# A nanobody against UPF0235 protein C0608_04905

The surface that this nanobody covered was built from three pieces of its target: a proline-rich stretch near the N-terminus, a strand running into a charged loop, and the C-terminal helix. The target was UPF0235 protein C0608_04905, from a Deltaproteobacteria bacterium. All the structures were modeled, so read every effect on binding as a prediction.

The target sequence: MPALPPWLTSSPDGLLLSIWAKPRASRTKLAGERDGALAVALAAPPVDGEANAELVKFFSKLLGTPKKNISVAKGATGRSKTLLISGVSEEEALKILTAY

The starting nanobody: QVQLVESGGGLVQAGGSLRLSCAASGFSEPIYAMYWYRQAPGKEREWVAAIFLRVDRTEYADSVKGRFTISRDNAKNTVYLQMNSLKPEDTAVYYCYVFSDGSYWGQGTQVTVSA

Predicted starting complex, target first:
């Protein structure tokens, strides 16, 4: 198995993706990184449920996996979040994210 | 415009050392992290090392811990990868990577470690 960067970890239940949420953007996009997490600009109000839904929507489209395969495993009520993602291989996720 | 230029690759015998450099230029924003990846023939590209410049923290893939050291030149947007105790399985093209307003890859530098 190829080694993965600090913001992407393999687990028995799927991929774990480390996120730093940057609120109140005009559009949702990958926006660099913060201390080993992917920074994501979010086009969502600063309401936790709406921010989390926007993250799930964004990564579902970006990684080509249904929304039901993505959940917020940690950090549901903060900027530092961990997404659990299934239905996408380590190799494919890394290629997509590092080609963005 | 934006450029990442790797250098320092070459042929070395097992047990030897090489020092790779990655010079970054043309970025409009400060660079806060730089990464080394590698890709061996017939294999997937894999992460090797990262330096997080904002907090001055380094991280390494398990296969290189204790042998490789990533560092930076404080006066330049340049990072280094000191590779010691090289093994044939370290043979790969080594790439510098930066994520800023998007993904940026260098051209790669070949490292070949002979038995």
């Amino acid at each position: 198995m190829p080694a993965l960067p600090p913001w992407l970890t393999s687990s028995p239940d799927g991929l774990l993706l480390s996120i730093w949420a940057k609120p109140r953007a005009s559009r949702t996009k990958l926006a660099g990184e913060r201390d080993g997490a992917l920074a994501v600009a979010l086009a969502a109000p600063p309401v936790d449920g709406e921010a989390n839904a926007e993250l799930v929507k964004f990564f579902s489209k970006l990684l080509g996996t249904p929304k039901k395969n993505i959940s917020v495993a940690k950090g549901a009520t903060g900027r530092s979040k961990t997404l659990l993602i299934s239905g996408v291989s380590e190799e494919e996720a890394l290629k997509i994210l590092t080609a963005y | 415009q934006v450029q990442l230029v790797e250098s320092g690759g070459g042929l070395v015998q097992a047990g030897g050392s090489l020092r790779l450099s990655c010079a970054a230029s043309g970025f409009s924003e400060p660079i806060y992290a730089m990464y080394w990846y590698r890709q061996a023939p017939g294999k997937e590209r894999e992460w090797v090392a990262a330096i997080f410049l904002r907090v001055d923290r380094t991280e390494y893939a398990d296969s290189v811990k204790g042998r490789f050291t990533i560092s930076r030149d404080n006066a330049k947007n340049t990072v280094y990868l000191q590779m010691n105790s090289l093994k044939p399985e370290d043979t790969a093209v080594y790439y510098c990577y930066v994520f800023s307003d998007g993904s940026y890859w260098g051209q790669g530098t070949q490292v070949t470690v002979s038995a």

Residues are numbered sequentially along each chain, without an antibody scheme. Initially, the binder's framework W47 lay along the N-terminal stretch, CDR1 met the strand, CDR2 faced the loop, and CDR3 spanned strand and helix. Each mutant was compared with the parent sequence, meaning the best design up to that point.

## The charged loop and the end of the helix

We begin in the binder's CDR2 with R54→K and R57→Q, which were computed to be strongly unfavorable. R54 had formed a salt bridge with target D35, and R57 had hydrogen-bonded to that residue's backbone. The mutant had no reliable placement. Lysine preserved the charge at 54, so arginine's reach or bonding geometry may have mattered at either position.

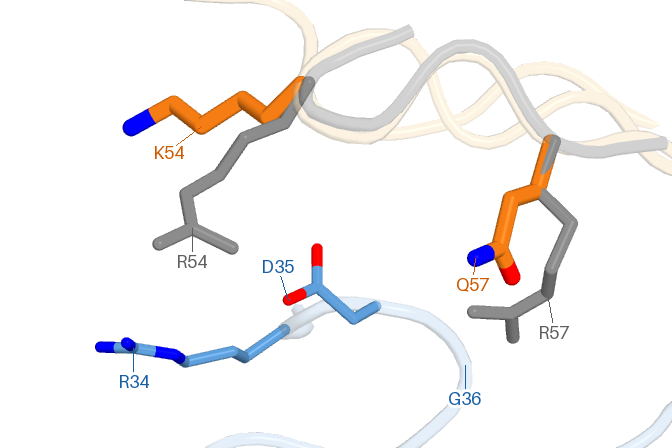
R54→K and R57→Q laid onto the parent's pose, with old side chains gray, new ones orange, and target R34, D35 and G36 blue. Dashes in these pictures mark polar contacts in a single prediction; only those that persist from model to model count as bonds in the text.

Y32→E in CDR1 and S103→T in CDR3 were together computed to be favorable. Threonine kept serine's contacts with target T98 and A99, and also packed against target Y100 and hydrogen-bonded to its backbone. Its extra methyl group may have improved the fit. Binder E32 grazed target E33, where tyrosine had made no steady contact, and binder F99 gained packing on E33 as binder A33 lost it. Both mutations entered the parent sequence.

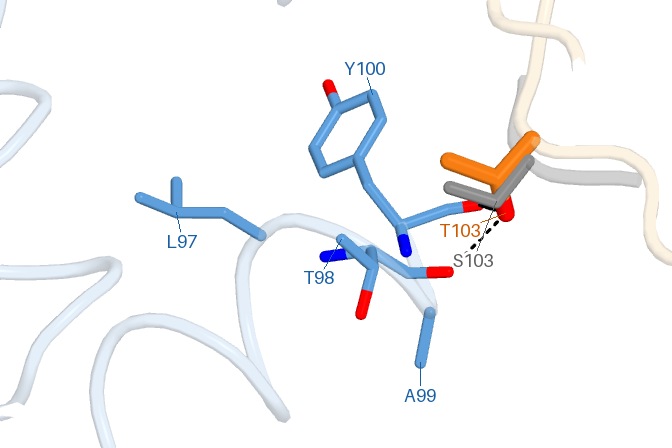
S103→T beside target L97, T98, A99 and Y100.

## The strand and its adjoining loop

The pairing of Y35→F in CDR1 with S100→G in CDR3 was computed to be highly unfavorable. Binder Y35 had hydrogen-bonded to target W7 and E33, while S100 had shared a backbone hydrogen bond with target G32. No dependable complex emerged. Phenylalanine lacks the bonding hydroxyl and glycine can loosen a loop, so either could have been responsible.

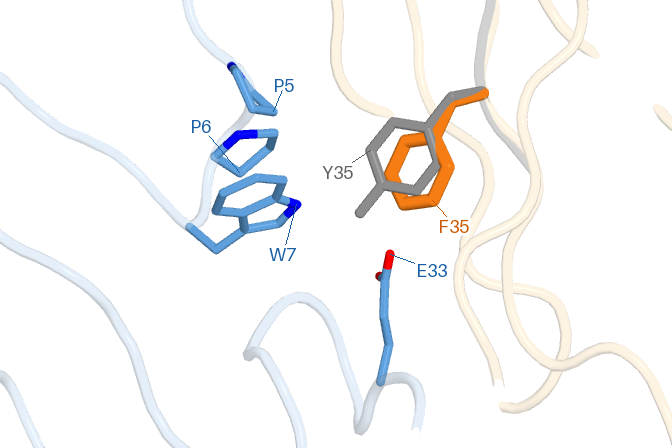
Y35→F laid onto the parent's pose, near target P5, P6, W7 and E33.

In CDR2, F52→I with R54→F gave a strongly unfavorable prediction. F52 had rested on target P6 and G36, and R54 had paired with target D35. The nanobody now sat differently, with I52 against target L62 and I96, and F54 against target F58, K61 and L62. The more hydrophobic loop may have preferred another patch.

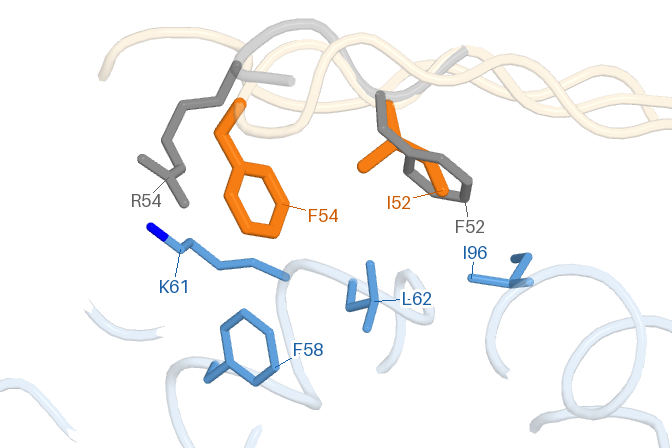
R54→F and F52→I, with the old binder laid onto the new pose near target F58, K61, L62 and I96.

R54→K returned alongside R57→G, and this mutant was computed to be very unfavorable. Both binder arginines had engaged target D35, and without them the nanobody could not be placed with confidence. Again, a lysine at 54 appeared insufficient to replace the pair.

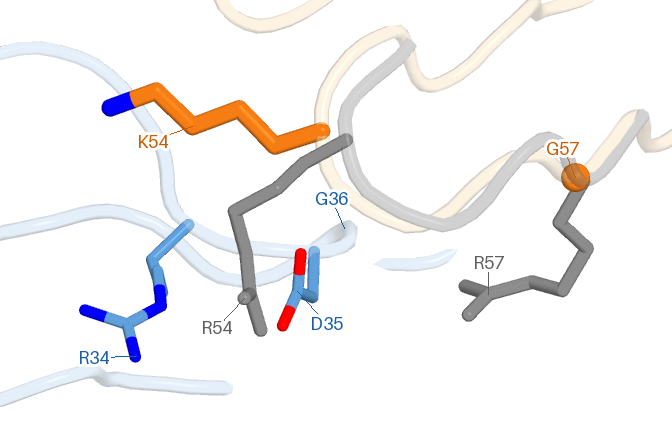
R54→K and R57→G superimposed on the parent's pose, by target R34, D35 and G36.

For binder Y35→D and T103→I, the computed effect was sharply unfavorable, with no trustworthy pose. In the old arrangement, aspartate would have brought negative charge toward target E33. Isoleucine would have removed the hydroxyl that probably bonded to the backbone of target T98 and Y100.

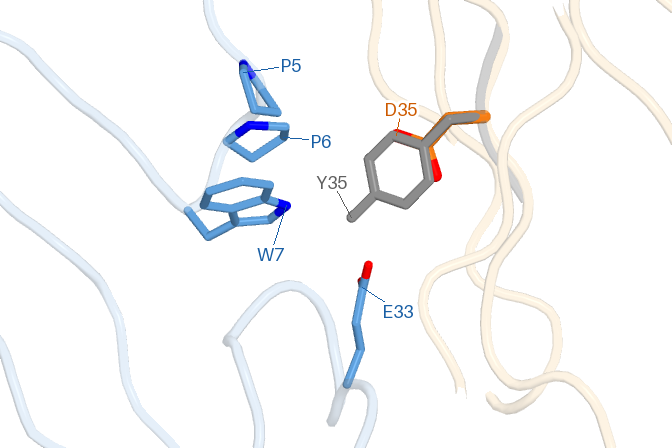
Y35→D overlaid on the parent's pose, with target P5, P6, W7 and E33.

Next came binder F52→Q and S100→D, computed to be strongly unfavorable. The binding arrangement was left uncertain. Glutamine removed the ring that had lain on target P6, and aromatic rings generally pack well against proline. Aspartate could in principle have kept the backbone bond to target G32, but its charge may have been unwelcome near target E33.

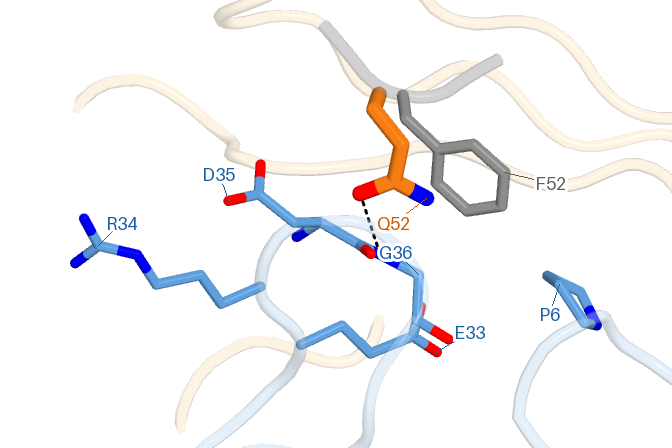
F52→Q among target P6, E33, R34, D35 and G36.

Combining R54→F in CDR2 with F99→T in CDR3 was predicted to be heavily unfavorable. Binder F99 had covered target L30, G32, E33, L38 and Y100, a partly hydrophobic patch that small, polar threonine would probably fill poorly. The charge that paired with target D35 also disappeared, and no convincing pose remained.

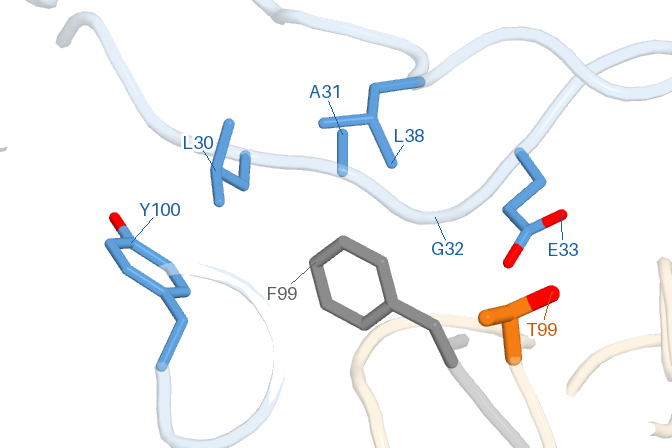
F99→T laid onto the parent's pose, against target L30, A31, G32, E33, L38 and Y100.

A mutant carrying F52→V in CDR2 and Y97→F in CDR3 was computed to be very unfavorable. The old residues had touched target P6 and G36, and target T98, respectively, but the new contacts could not be established. Valine gave up an entire ring, making it the likelier cause.

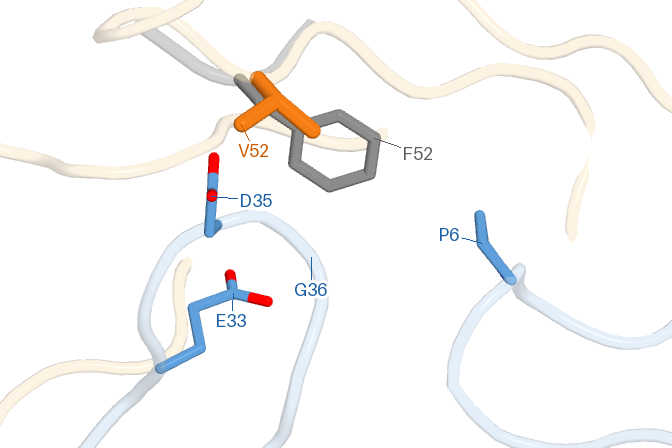
F52→V near target P6, E33, D35 and G36.

Binder Y35→K and F52→R came out as strongly unfavorable in the prediction. Positive charges might seem suited to target E33 and D35, yet no reliable complex appeared. Perhaps flexible, charged chains could not reproduce the packing of the two rings on target E33 and P6.

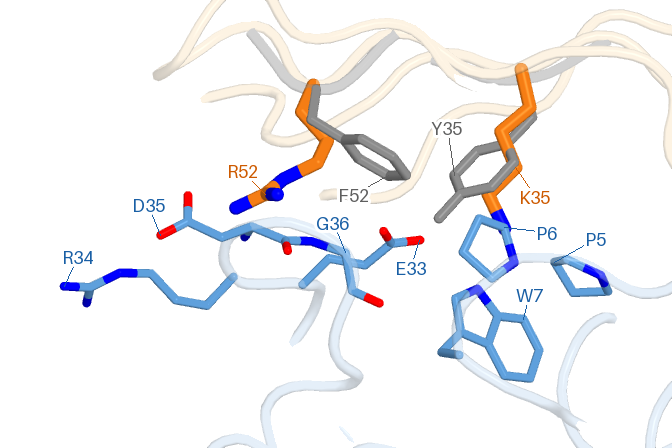
Y35→K and F52→R on the parent's pose, with target residues including P6, W7, E33 and D35.

Within CDR2, F52→V plus R57→P was computed to be highly unfavorable. Valine offered less surface to target P6, while proline could not donate arginine's hydrogen bond to the backbone of target D35 and may have distorted the loop. The mutant's position was unresolved.

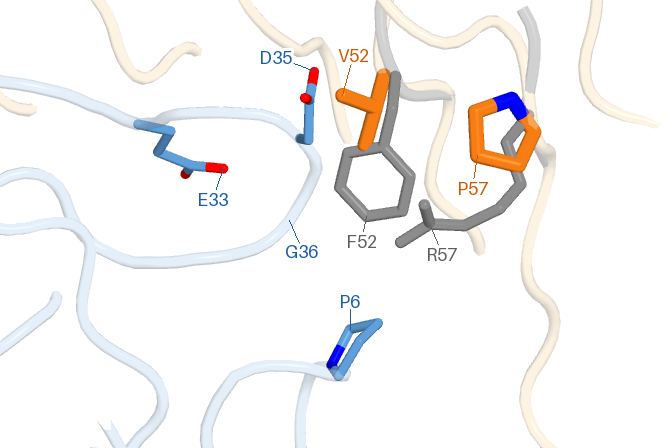
F52→V and R57→P overlaid on the parent's pose, beside target P6, E33, D35 and G36.

With binder Y35→R and F99→R, the computed result was deeply unfavorable, and no credible pose was found. Arginine at 35 may have missed the geometry of tyrosine's bonds to target W7 and E33. At 99, it would have pressed a charge against target L30 and L38.

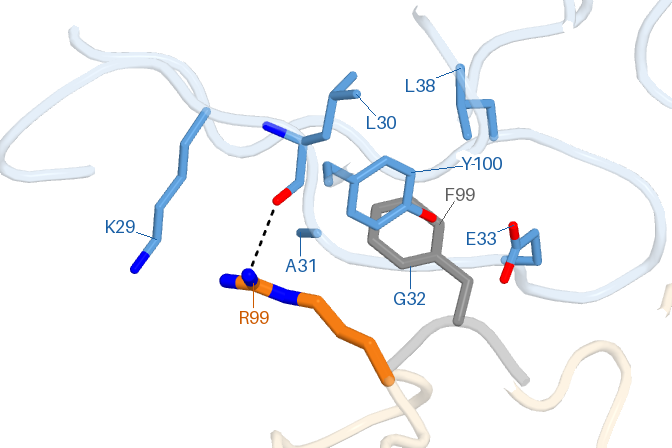
F99→R beside target K29 through E33, L38 and Y100.

## Across the loop, strand and helix

The CDR2 mutations R54→D and E59→L were computed to be unfavorable. R54 had paired with target D35, and E59 had rested on target P6. In the altered pose, D54 had no consistent partner and L59 lay against target I96 and A99. Repulsion between the two aspartates may have encouraged the move.

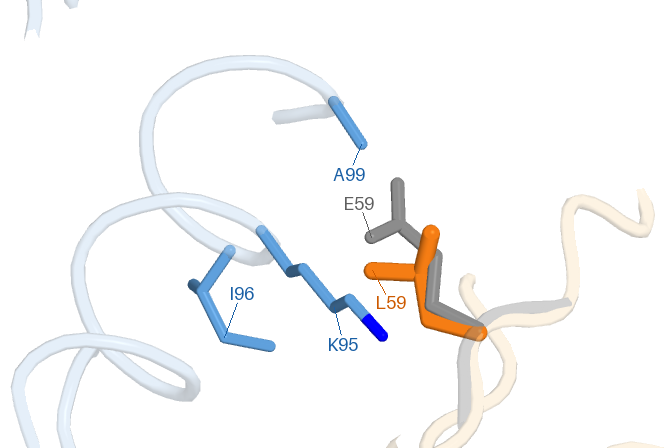
E59→L, with the old binder laid onto the new pose near target K95, I96 and A99.

In CDR3, Y97→F together with F99→L was computed to be favorable. F97 still rested on target T98, so that contact apparently needed no hydroxyl. L99 kept target L30, G32 and E33 but gave up L38 and Y100. Elsewhere, binder E32 now packed against target E33, and binder F52 against target D35. A smaller hydrophobic residue may have let the neighboring loops settle closer, although neither mutation was tested alone. Both were carried into the parent sequence.

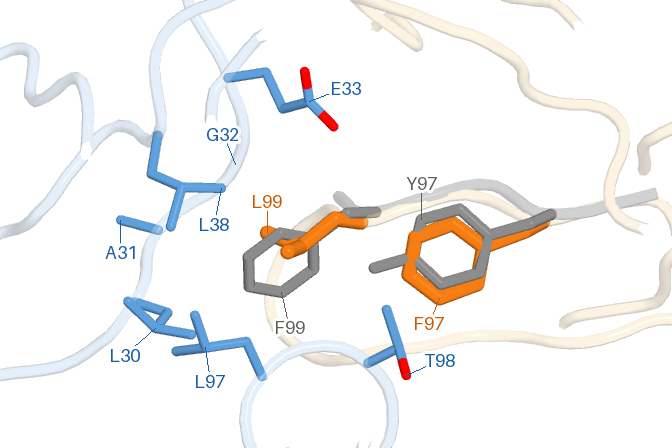
F99→L and Y97→F with target L30 through E33, L38, L97 and T98.

On that background, binder R54→Q and L99→T were predicted to be strongly unfavorable. Glutamine could not form the salt bridge to target D35, and threonine offered less hydrophobic surface to target L30. Either loss could explain the absence of a dependable pose.

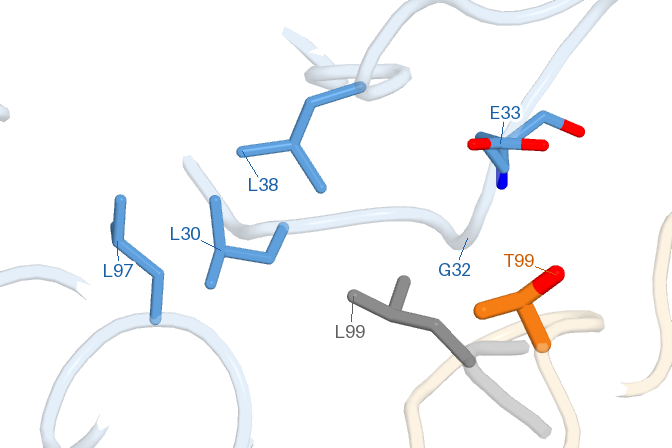
L99→T laid onto the parent's pose, near target L30, G32, E33, L38 and L97.

E59→T in CDR2 and S100→T in CDR3 had a large unfavorable computed effect. T59 only brushed target P6, where glutamate had packed, while T100 retained the backbone bond to target G32. Binder E32 lost its packing on target E33, and binder E44 lost a salt bridge to target K95. These modest changes did not fully explain the size of the penalty.

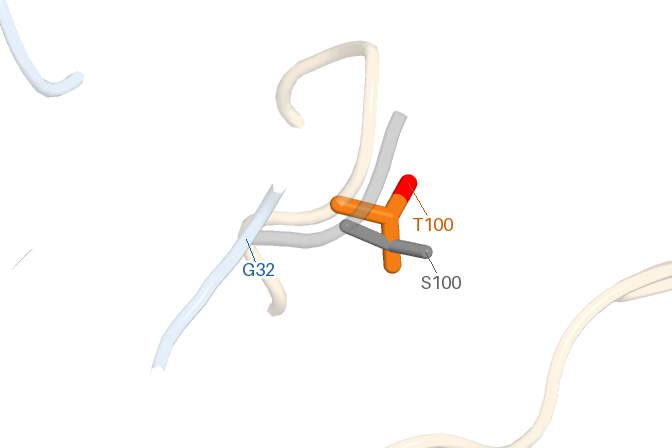
S100→T beside target G32.

## The whole interface

The best design carried Y32→E, Y97→F, F99→L and S103→T, and was computed to be far more favorable than the starting nanobody.

Its sequence: QVQLVESGGGLVQAGGSLRLSCAASGFSEPIEAMYWYRQAPGKEREWVAAIFLRVDRTEYADSVKGRFTISRDNAKNTVYLQMNSLKPEDTAVYYCFVLSDGTYWGQGTQVTVSA

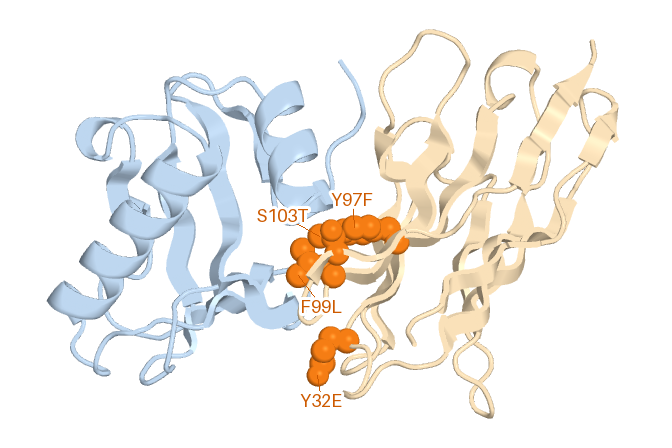
The final complex, with the target pale blue, the binder pale orange, and side chains differing from the start as orange spheres.

So what did the predictions favor against this target? Around its N-terminal stretch and charged loop, they favored binder Y35 bonding to target W7 and E33, an aromatic ring at 52 over target P6, and arginines at 54 and 57 engaging target D35. Binder E59 and S100 were also retained. Framework W47 and W105 contacted the two ends of the target chain, but were never varied.

Along the strand and helix, the preferred binder had glutamate at 32, phenylalanine at 97, hydrophobic leucine at 99, and threonine at 103 bonding to the target backbone. The predictions argued against replacing the aromatics at 35 and 52, removing the CDR2 arginines, or putting a polar or charged residue at 99. Because the mutations always came in pairs, each of these single-position preferences remains an inference.